Biochemist: The target is a DUF952 domain-containing protein from a Paracoccaceae bacterium: MRKLMIYKILRQNEWMDLKSRGSTSGAPIDVQDGYIHFSTASQVAETTEKYFKGLDDLFIAAVDDSKMGNGLIWESARNNQLFPHLYRNLKLTEIIWCKALKLRNGKHILPSKLT

The starting binder is a 75-residue minibinder: SDEEEMMERLRRQLMYMMMQARAIGEFEMLRELMMIRRMGLPPRVLRIILRAMRKELRRKMRERGVEYPYDDDFQ

In silico complex, binder last:
């Protein structure tokens, strides 16, 4: 079975809240939209550039899509690409790793080996 | 169960959409959302309907100059 990593961009307060509570219903836009927004490795750079530009409090959390169950649904959105959408809360125990994003010259520096 | 969690999220989405429709004066859409709430649709059907209606609602919000943090192409 092929493993695919998917990524959530979090503000620092959202990451701290997730760590404190053990689960999250997502960012405000996730609650409004009815699912938690994720990105693939090929999608996440554009996400940070278009929607998180200049913010210095970002984290990127990695999750294994194969472990998410039937609540994870791939649906078309930006540029008619499929994006992973989670129709349930995200648990802290599902996060493989989480890292702060450095900001250089107005651009977020992603971890070097996103898969 | 996963279906129960999905239904709970979809009901929450629906209520949020009803609040938005009311706030921008889209009373026909509000009426449609209220009808959908009462129909008791299964979650996979409700998901499809709400995705379509959310696109339309966000278009109408944009036409009225209502700001939101993301456009309808977010992700």
């Amino acid at each position: 079975m092929r493993k695919l990593m998917i990524y959530k961009i979090l503000r620092q307060n959202e990451w701290m809240d997730l760590k404190s509570r053990g689960s999250t219903s997502g960012a405000p836009i996730d609650v409004q939209d009815g699912y938690i927004h994720f990105s693939t490795a090929s999608q996440v750079a554009e996400t940070t550039e278009k929607y998180f530009k200049g913010l210095d409090d970002l984290f990127i959390a990695a999750v294994d899509d194969s472990k998410m169950g039937n609540g994870l649904i791939w649906e078309s959105a930006r540029n008619n690409q499929l994006f992973p959408h989670l129709y349930r809360n995200l648990k802290l125990t599902e996060i493989i790793w989480c890292k702060a994003l450095k900001l250089r010259n107005g651009k977020h520096i992603l971890p070097s080996k996103l898969t | 169960s996963d279906e129960e969690e999905m239904m709970e999220r979809l009901r929450r989405q629906l209520m949020y959409m009803m609040m938005q429709a009311r706030a921008i004066g889209e009373f026909e859409m509000l009426r449609e959302l209220m009808m959908i709430r009462r129909m008791g649709l299964p979650p996979r059907v409700l998901r499809i309907i709400l995705r379509a209606m959310r696109k339309e609602l966000r278009r109408k919000m944009r036409e009225r100059g209502v700001e939101y943090p993301y456009d309808d192409d977010f992700q």

Where do they meet?

Structural biologist: Binder helices 1 and 3 lie against target residues including Asp33, Glu75 and Tyr87, while the binder's tail reaches target His37, Tyr51 and Arg78. All structures and binding outcomes here are computed, not measured.

Biochemist: What about binder leucine 10 to valine with arginine 51 to asparagine?

Structural biologist: Leu10 touches target Tyr87; Arg51 bonds to the Ser76 backbone and forms a salt bridge with Glu75. The variant is inferior by the score. Val10 still meets Tyr87, but Asn51 keeps only a hydrogen bond to Glu75, perhaps lacking reach.

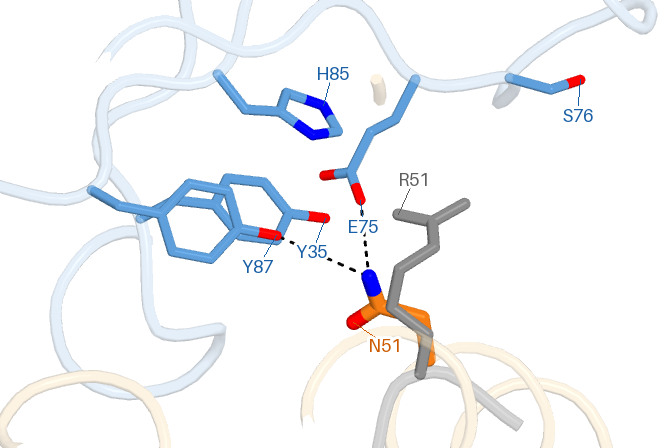
Arginine 51 to asparagine near target Glu75 and Ser76, with the old side chain gray, the new orange and target residues blue. Each close-up shows one of several predicted models, with close polar atoms joined by dashes; the description keeps to bonds found in a majority of the models.

Biochemist: Glutamine 13 to alanine?

Structural biologist: Gln13 lies against target Asp33 and Gly34, hydrogen-bonding to the Asp33 backbone. By the score, alanine is far inferior, with no reliable placement of the binder. This design may depend on that contact.

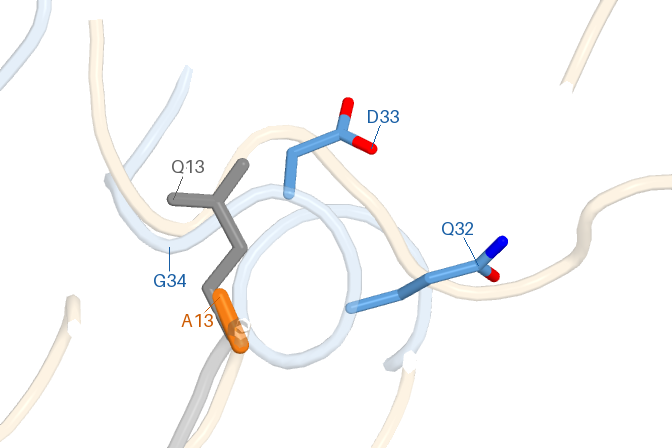
Glutamine 13 to alanine, overlaid on the earlier pose, near target Asp33 and Gly34.

Biochemist: And glutamine 13 to isoleucine?

Structural biologist: It replaces the same contacts and is also far inferior, leaving the binding mode uncertain. Hydrophobic bulk apparently cannot substitute for glutamine here.

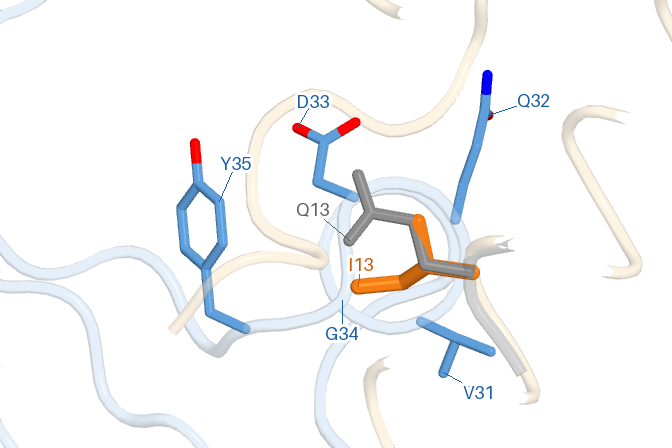
Isoleucine replacing glutamine 13, overlaid on the earlier pose, near target Asp33 and Gly34.

Biochemist: Arginine 51 to tyrosine with phenylalanine 74 to tyrosine?

Structural biologist: Arg51 holds target Glu75 and Ser76; Phe74 touches target Ile29, His37 and Tyr51. This pair is superior by the score and becomes the running best. Binder Tyr51 trades the salt bridge for packing against target Tyr35, Glu75 and His85, keeping the Ser76 bond, while Tyr74 retains phenylalanine's packing. The broader surface at 51 may help, but neither mutation is isolated.

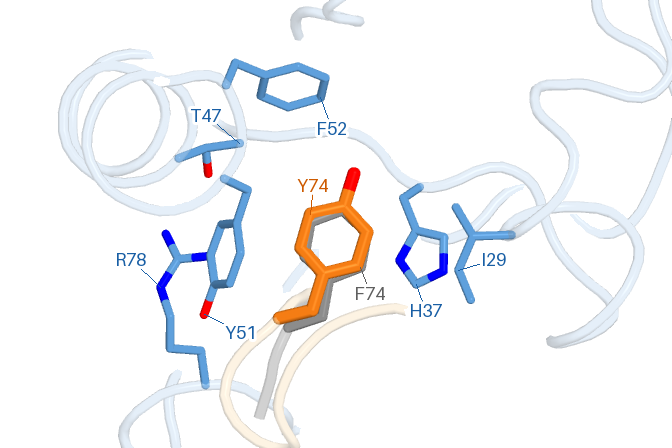
Phenylalanine 74 to tyrosine among target Ile29, His37 and Tyr51.

Biochemist: From there, arginine 47 to aspartate with aspartate 73 to tryptophan?

Structural biologist: Arg47 touches target Ile73 and Tyr87 and pairs with Glu75; Asp73 rests against target Arg78. The score puts this variant far below the running best, with no dependable pose. Asp47 could repel Glu75, though the bulky tryptophan may also contribute.

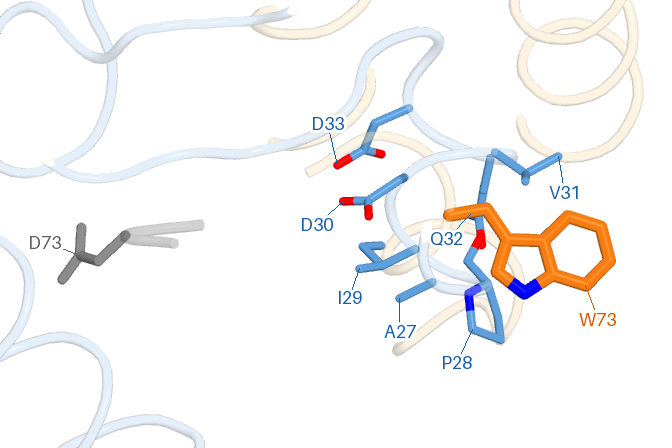
Aspartate 73 to tryptophan, overlaid on the earlier pose, near target Ile29 and Asp30.

Biochemist: Arginine 9 to glutamate with tyrosine 16 to tryptophan?

Structural biologist: Arg9 bonds to the target backbone at Ser25, Asp30 and Gly34 and leans on Tyr87 and Arg88; Tyr16 touches target Gln32. The result is far inferior by the score. Trp16 keeps its partner, but Glu9 only grazes the target. A negative charge probably suits those backbone carbonyls poorly.

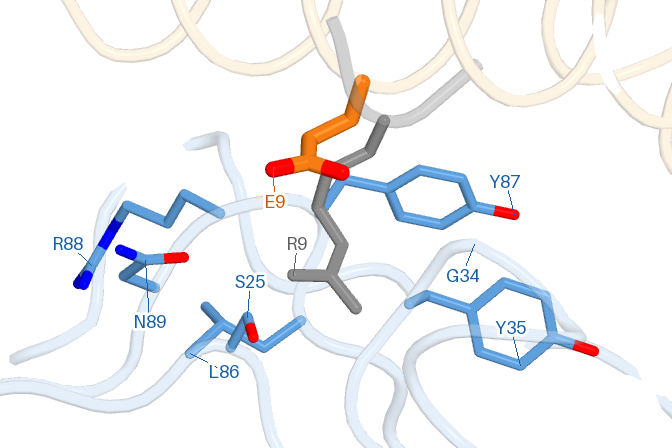
Arginine 9 to glutamate near target Ser25, Gly34 and Tyr87.

Biochemist: Glutamine 13 to threonine with binder tyrosine 51 to lysine?

Structural biologist: Gln13 contacts target Asp33 and Gly34; binder Tyr51 covers Tyr35, Glu75 and His85. This combination is inferior. Thr13 gains backbone bonds to target Gln32 and Gly34, but Lys51 loses Tyr35 and His85, suggesting that the ring's packing matters.

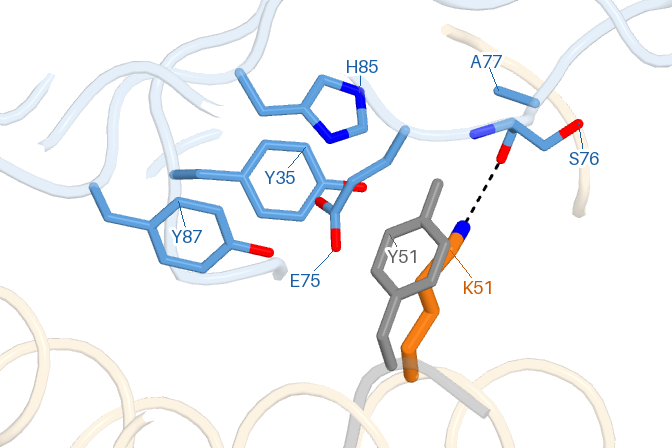
Binder tyrosine 51 to lysine beside target Tyr35, Glu75 and His85.

Biochemist: Arginine 12 to leucine with glutamine 13 to alanine?

Structural biologist: Arg12 touches target Val31, and Gln13 touches Asp33 and Gly34. By the score the pair is superior, so both mutations enter the running best. Leu12 offers Val31 a hydrophobic partner, and Ala13 makes little contact. Binder Gln20 gains a bond to target Gln32, and binder Arg54 one to the Asp33 backbone. Alanine alone was far inferior in the starting design, so its effect seems to depend on Leu12, the changes at 51 and 74, or both.

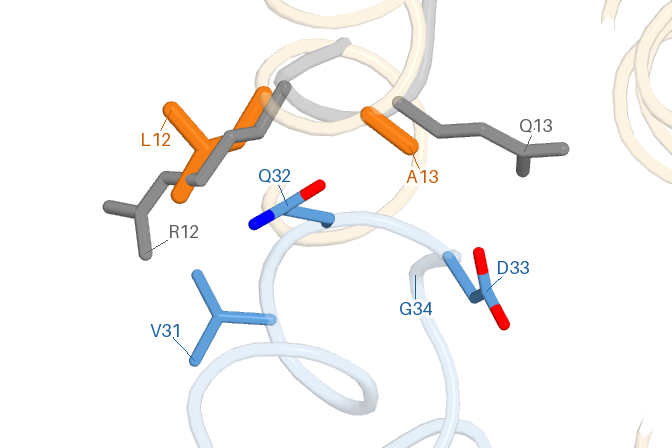
Arginine 12 to leucine and glutamine 13 to alanine beside target Val31 through Gly34.

Biochemist: Arginine 9 to methionine?

Structural biologist: Arg9 has its three backbone bonds and now another to target Asn89. Methionine is about level by the score, and arginine stays. Met9 loses those bonds but packs against target Gly34, Tyr35, Tyr87 and Arg88, so a long, flexible, neutral chain apparently serves too.

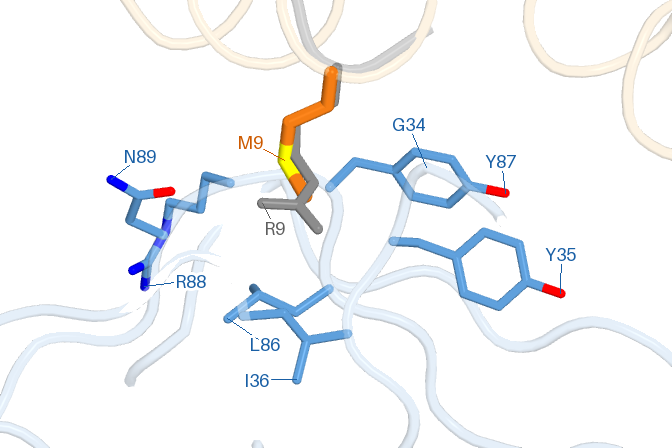
Arginine 9 to methionine near target Gly34, Tyr35 and Tyr87.

Biochemist: Arginine 9 to tyrosine with lysine 55 to asparagine?

Structural biologist: Besides Arg9's network, this changes Lys55, which bonds to the target's Ser76 backbone. The variant is inferior by the score. Tyr9 packs widely and keeps the Ser25 bond, while Asn55 has no lasting contact. Either the rigid ring or the shortened side chain could be responsible.

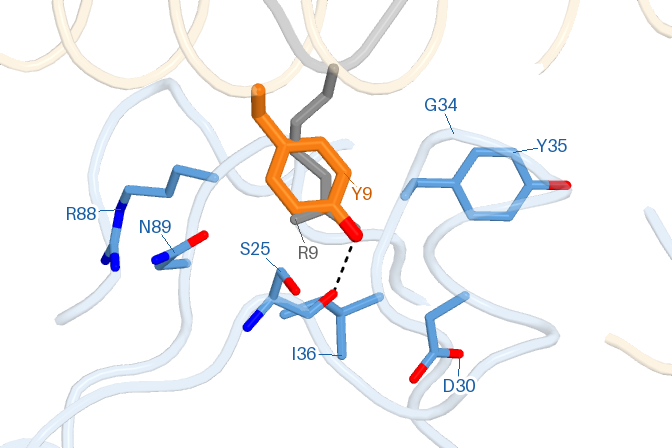
Arginine 9 to tyrosine near target Ser25, Tyr35 and Ile36.

Biochemist: Alanine 13 back to glutamine, with lysine 55 to glutamine?

Structural biologist: Ala13 only brushes target Val31 through Gly34, and Lys55 holds Ser76. The score rates this inferior. Gln13 recovers its Asp33 backbone bond, but binder Arg54 loses its own, and Gln55 makes no stable contact. Both variants lacking Lys55 lose ground, hinting that its reach helps, though neither isolates it.

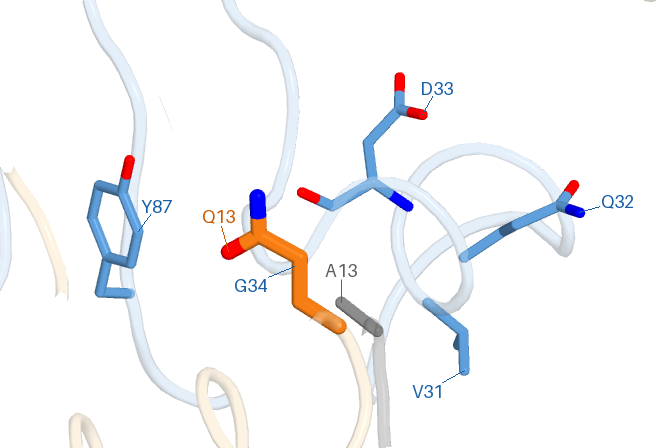
Alanine 13 to glutamine near target Gln32, Asp33 and Gly34.

Biochemist: Glutamine 75 to tyrosine?

Structural biologist: Binder Gln75 touches target His37, Thr47 and Phe83, with side-chain bonds to Ser39 and Thr47. Tyrosine is superior by the score and joins the running best. It gives up those bonds but adds packing against target Phe38 and Tyr51. A ring probably fills this aromatic pocket better, and as a lone mutation it earns the credit.

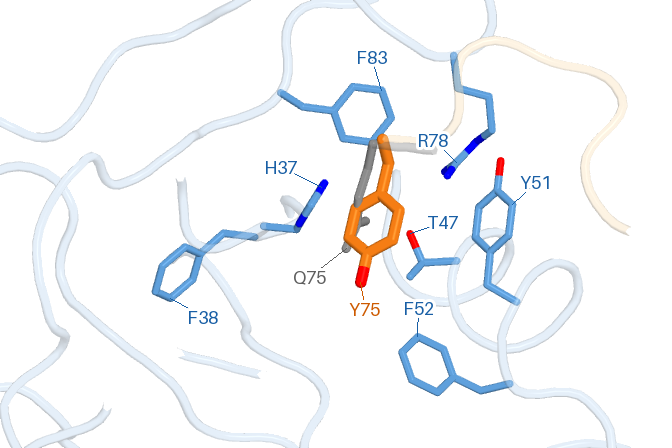
Glutamine 75 to tyrosine among target His37, Phe38, Tyr51 and Phe83.

Biochemist: Arginine 47 to tryptophan?

Structural biologist: Arg47 still spans target Ile73, Tyr87 and Glu75. Tryptophan is far inferior by the score, and the binder finds no convincing position. Like aspartate, it cannot form the salt bridge, which suggests that a long, positive side chain matters here.

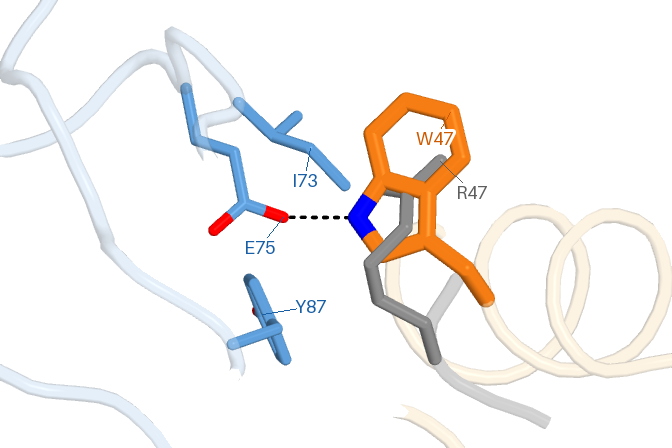
Arginine 47 to tryptophan, overlaid with target Ile73, Glu75 and Tyr87.

Biochemist: Glutamate 5 to methionine with leucine 10 to phenylalanine?

Structural biologist: Glu5 rests on target Arg88, and Leu10 on Tyr87. Together the mutations are inferior. Met5 moves to Asn89 and Phe10 keeps Tyr87, while binder Arg9 loses its backbone bonds to Asp30 and Gly34. Helix 1 may sit differently, but the contacts don't show which mutation is responsible.

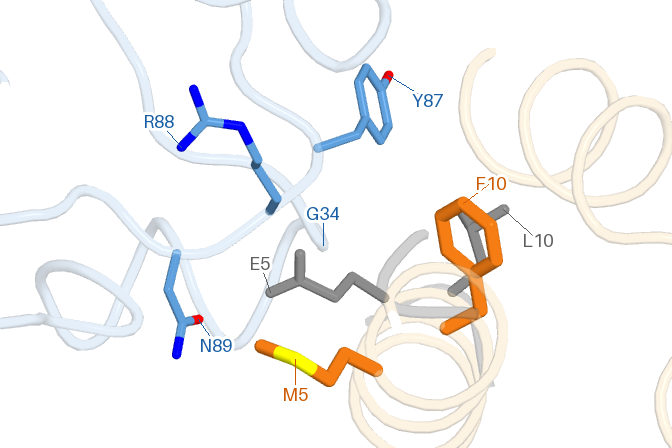
Glutamate 5 to methionine and leucine 10 to phenylalanine near target Tyr87, Arg88 and Asn89.

Biochemist: Tyrosine 74 to lysine?

Structural biologist: Tyr74 packs against target Ile29, His37 and Tyr51. By the score, lysine is far inferior. Of those three partners it keeps only Tyr51, and binder Asp72 loses its hold on target Lys50, Tyr51 and Arg78. The ring probably helps seat the tail.

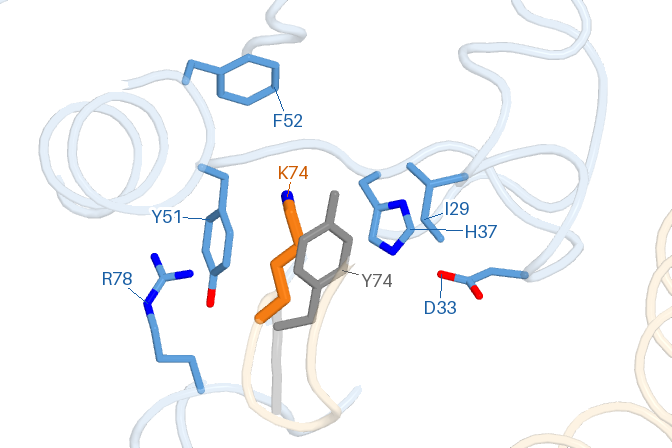
Tyrosine 74 to lysine near target Ile29, His37 and Tyr51.

Biochemist: And tyrosine 74 to histidine?

Structural biologist: Starting from the same contacts, histidine is inferior, though less severely. It keeps target His37 but leaves Ile29 and Tyr51 for Phe38 and Phe83. A smaller, more polar ring seems only a partial substitute.

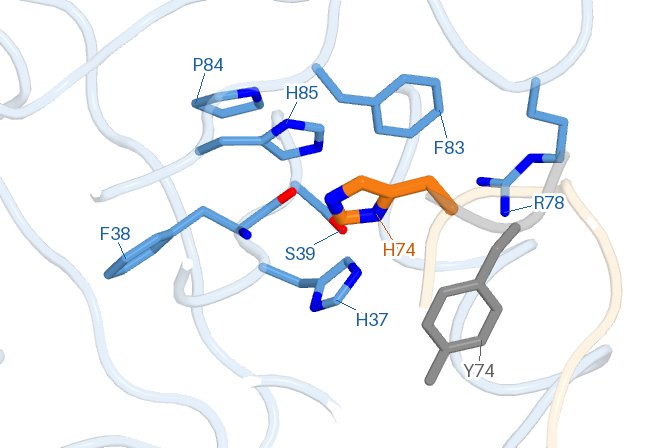
Tyrosine 74 to histidine near target His37, Phe38 and Phe83.

Biochemist: Tyrosine 16 to arginine with tyrosine 75 to histidine?

Structural biologist: Tyr16 touches target Gln32, and Tyr75 occupies the aromatic pocket. This variant is far inferior by the score. Arg16 adds a backbone bond to target Val31, but binder Leu12 loses that residue, and His75 retains only His37. Lost pocket packing is a likely cause, although both mutations may contribute.

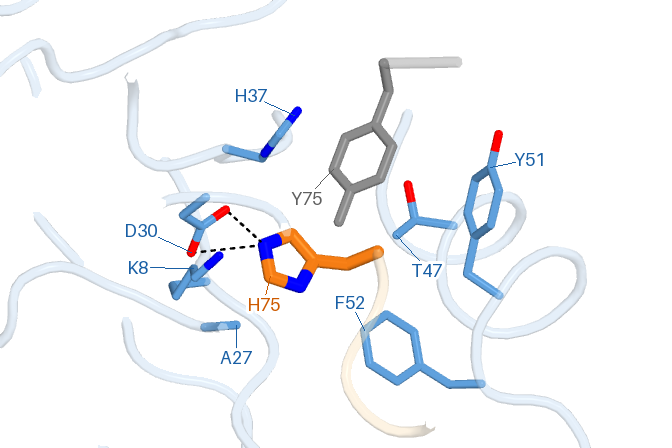
Tyrosine 75 to histidine, with the old binder overlaid on the new pose, near target His37, Thr47 and Tyr51.

Biochemist: Which design is best overall?

Structural biologist: The one carrying Leu12, Ala13, Tyr51, Tyr74 and Tyr75. It is far superior to the start by the score, with a confidently predicted interface: SDEEEMMERLRLALMYMMMQARAIGEFEMLRELMMIRRMGLPPRVLRIILYAMRKELRRKMRERGVEYPYDDDYY

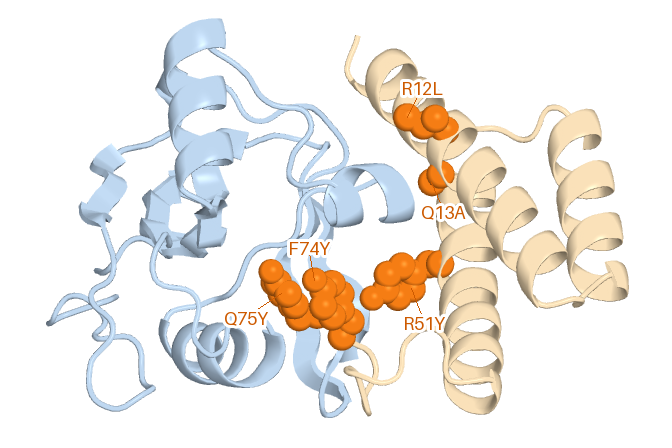
The whole final complex, with the target pale blue, the binder pale orange and side chains that differ from the start as orange spheres.

Biochemist: So what does this target want from a binder?

Structural biologist: The predictions favor large aromatic rings at binder positions 74 and 75, around target His37 and Tyr51, and Arg47 to pair with target Glu75. Position 9 suits a long, flexible arginine or methionine. Less certainly, since they were changed only in pairs, the favored residues include Leu12 against target Val31 with Ala13 beside it, tyrosine at 51 against target Tyr35 and His85, and Lys55 reaching Ser76. Binder Arg54 and Arg58 form salt bridges with target Asp33, but were never varied.

The predictions disfavor tryptophan at 47, lysine or histidine at 74, and probably histidine at 75 or acidic residues at 9 and 47. They also caution against replacing Gln13 alone in the starting design, since alanine appears in a superior variant only alongside other changes.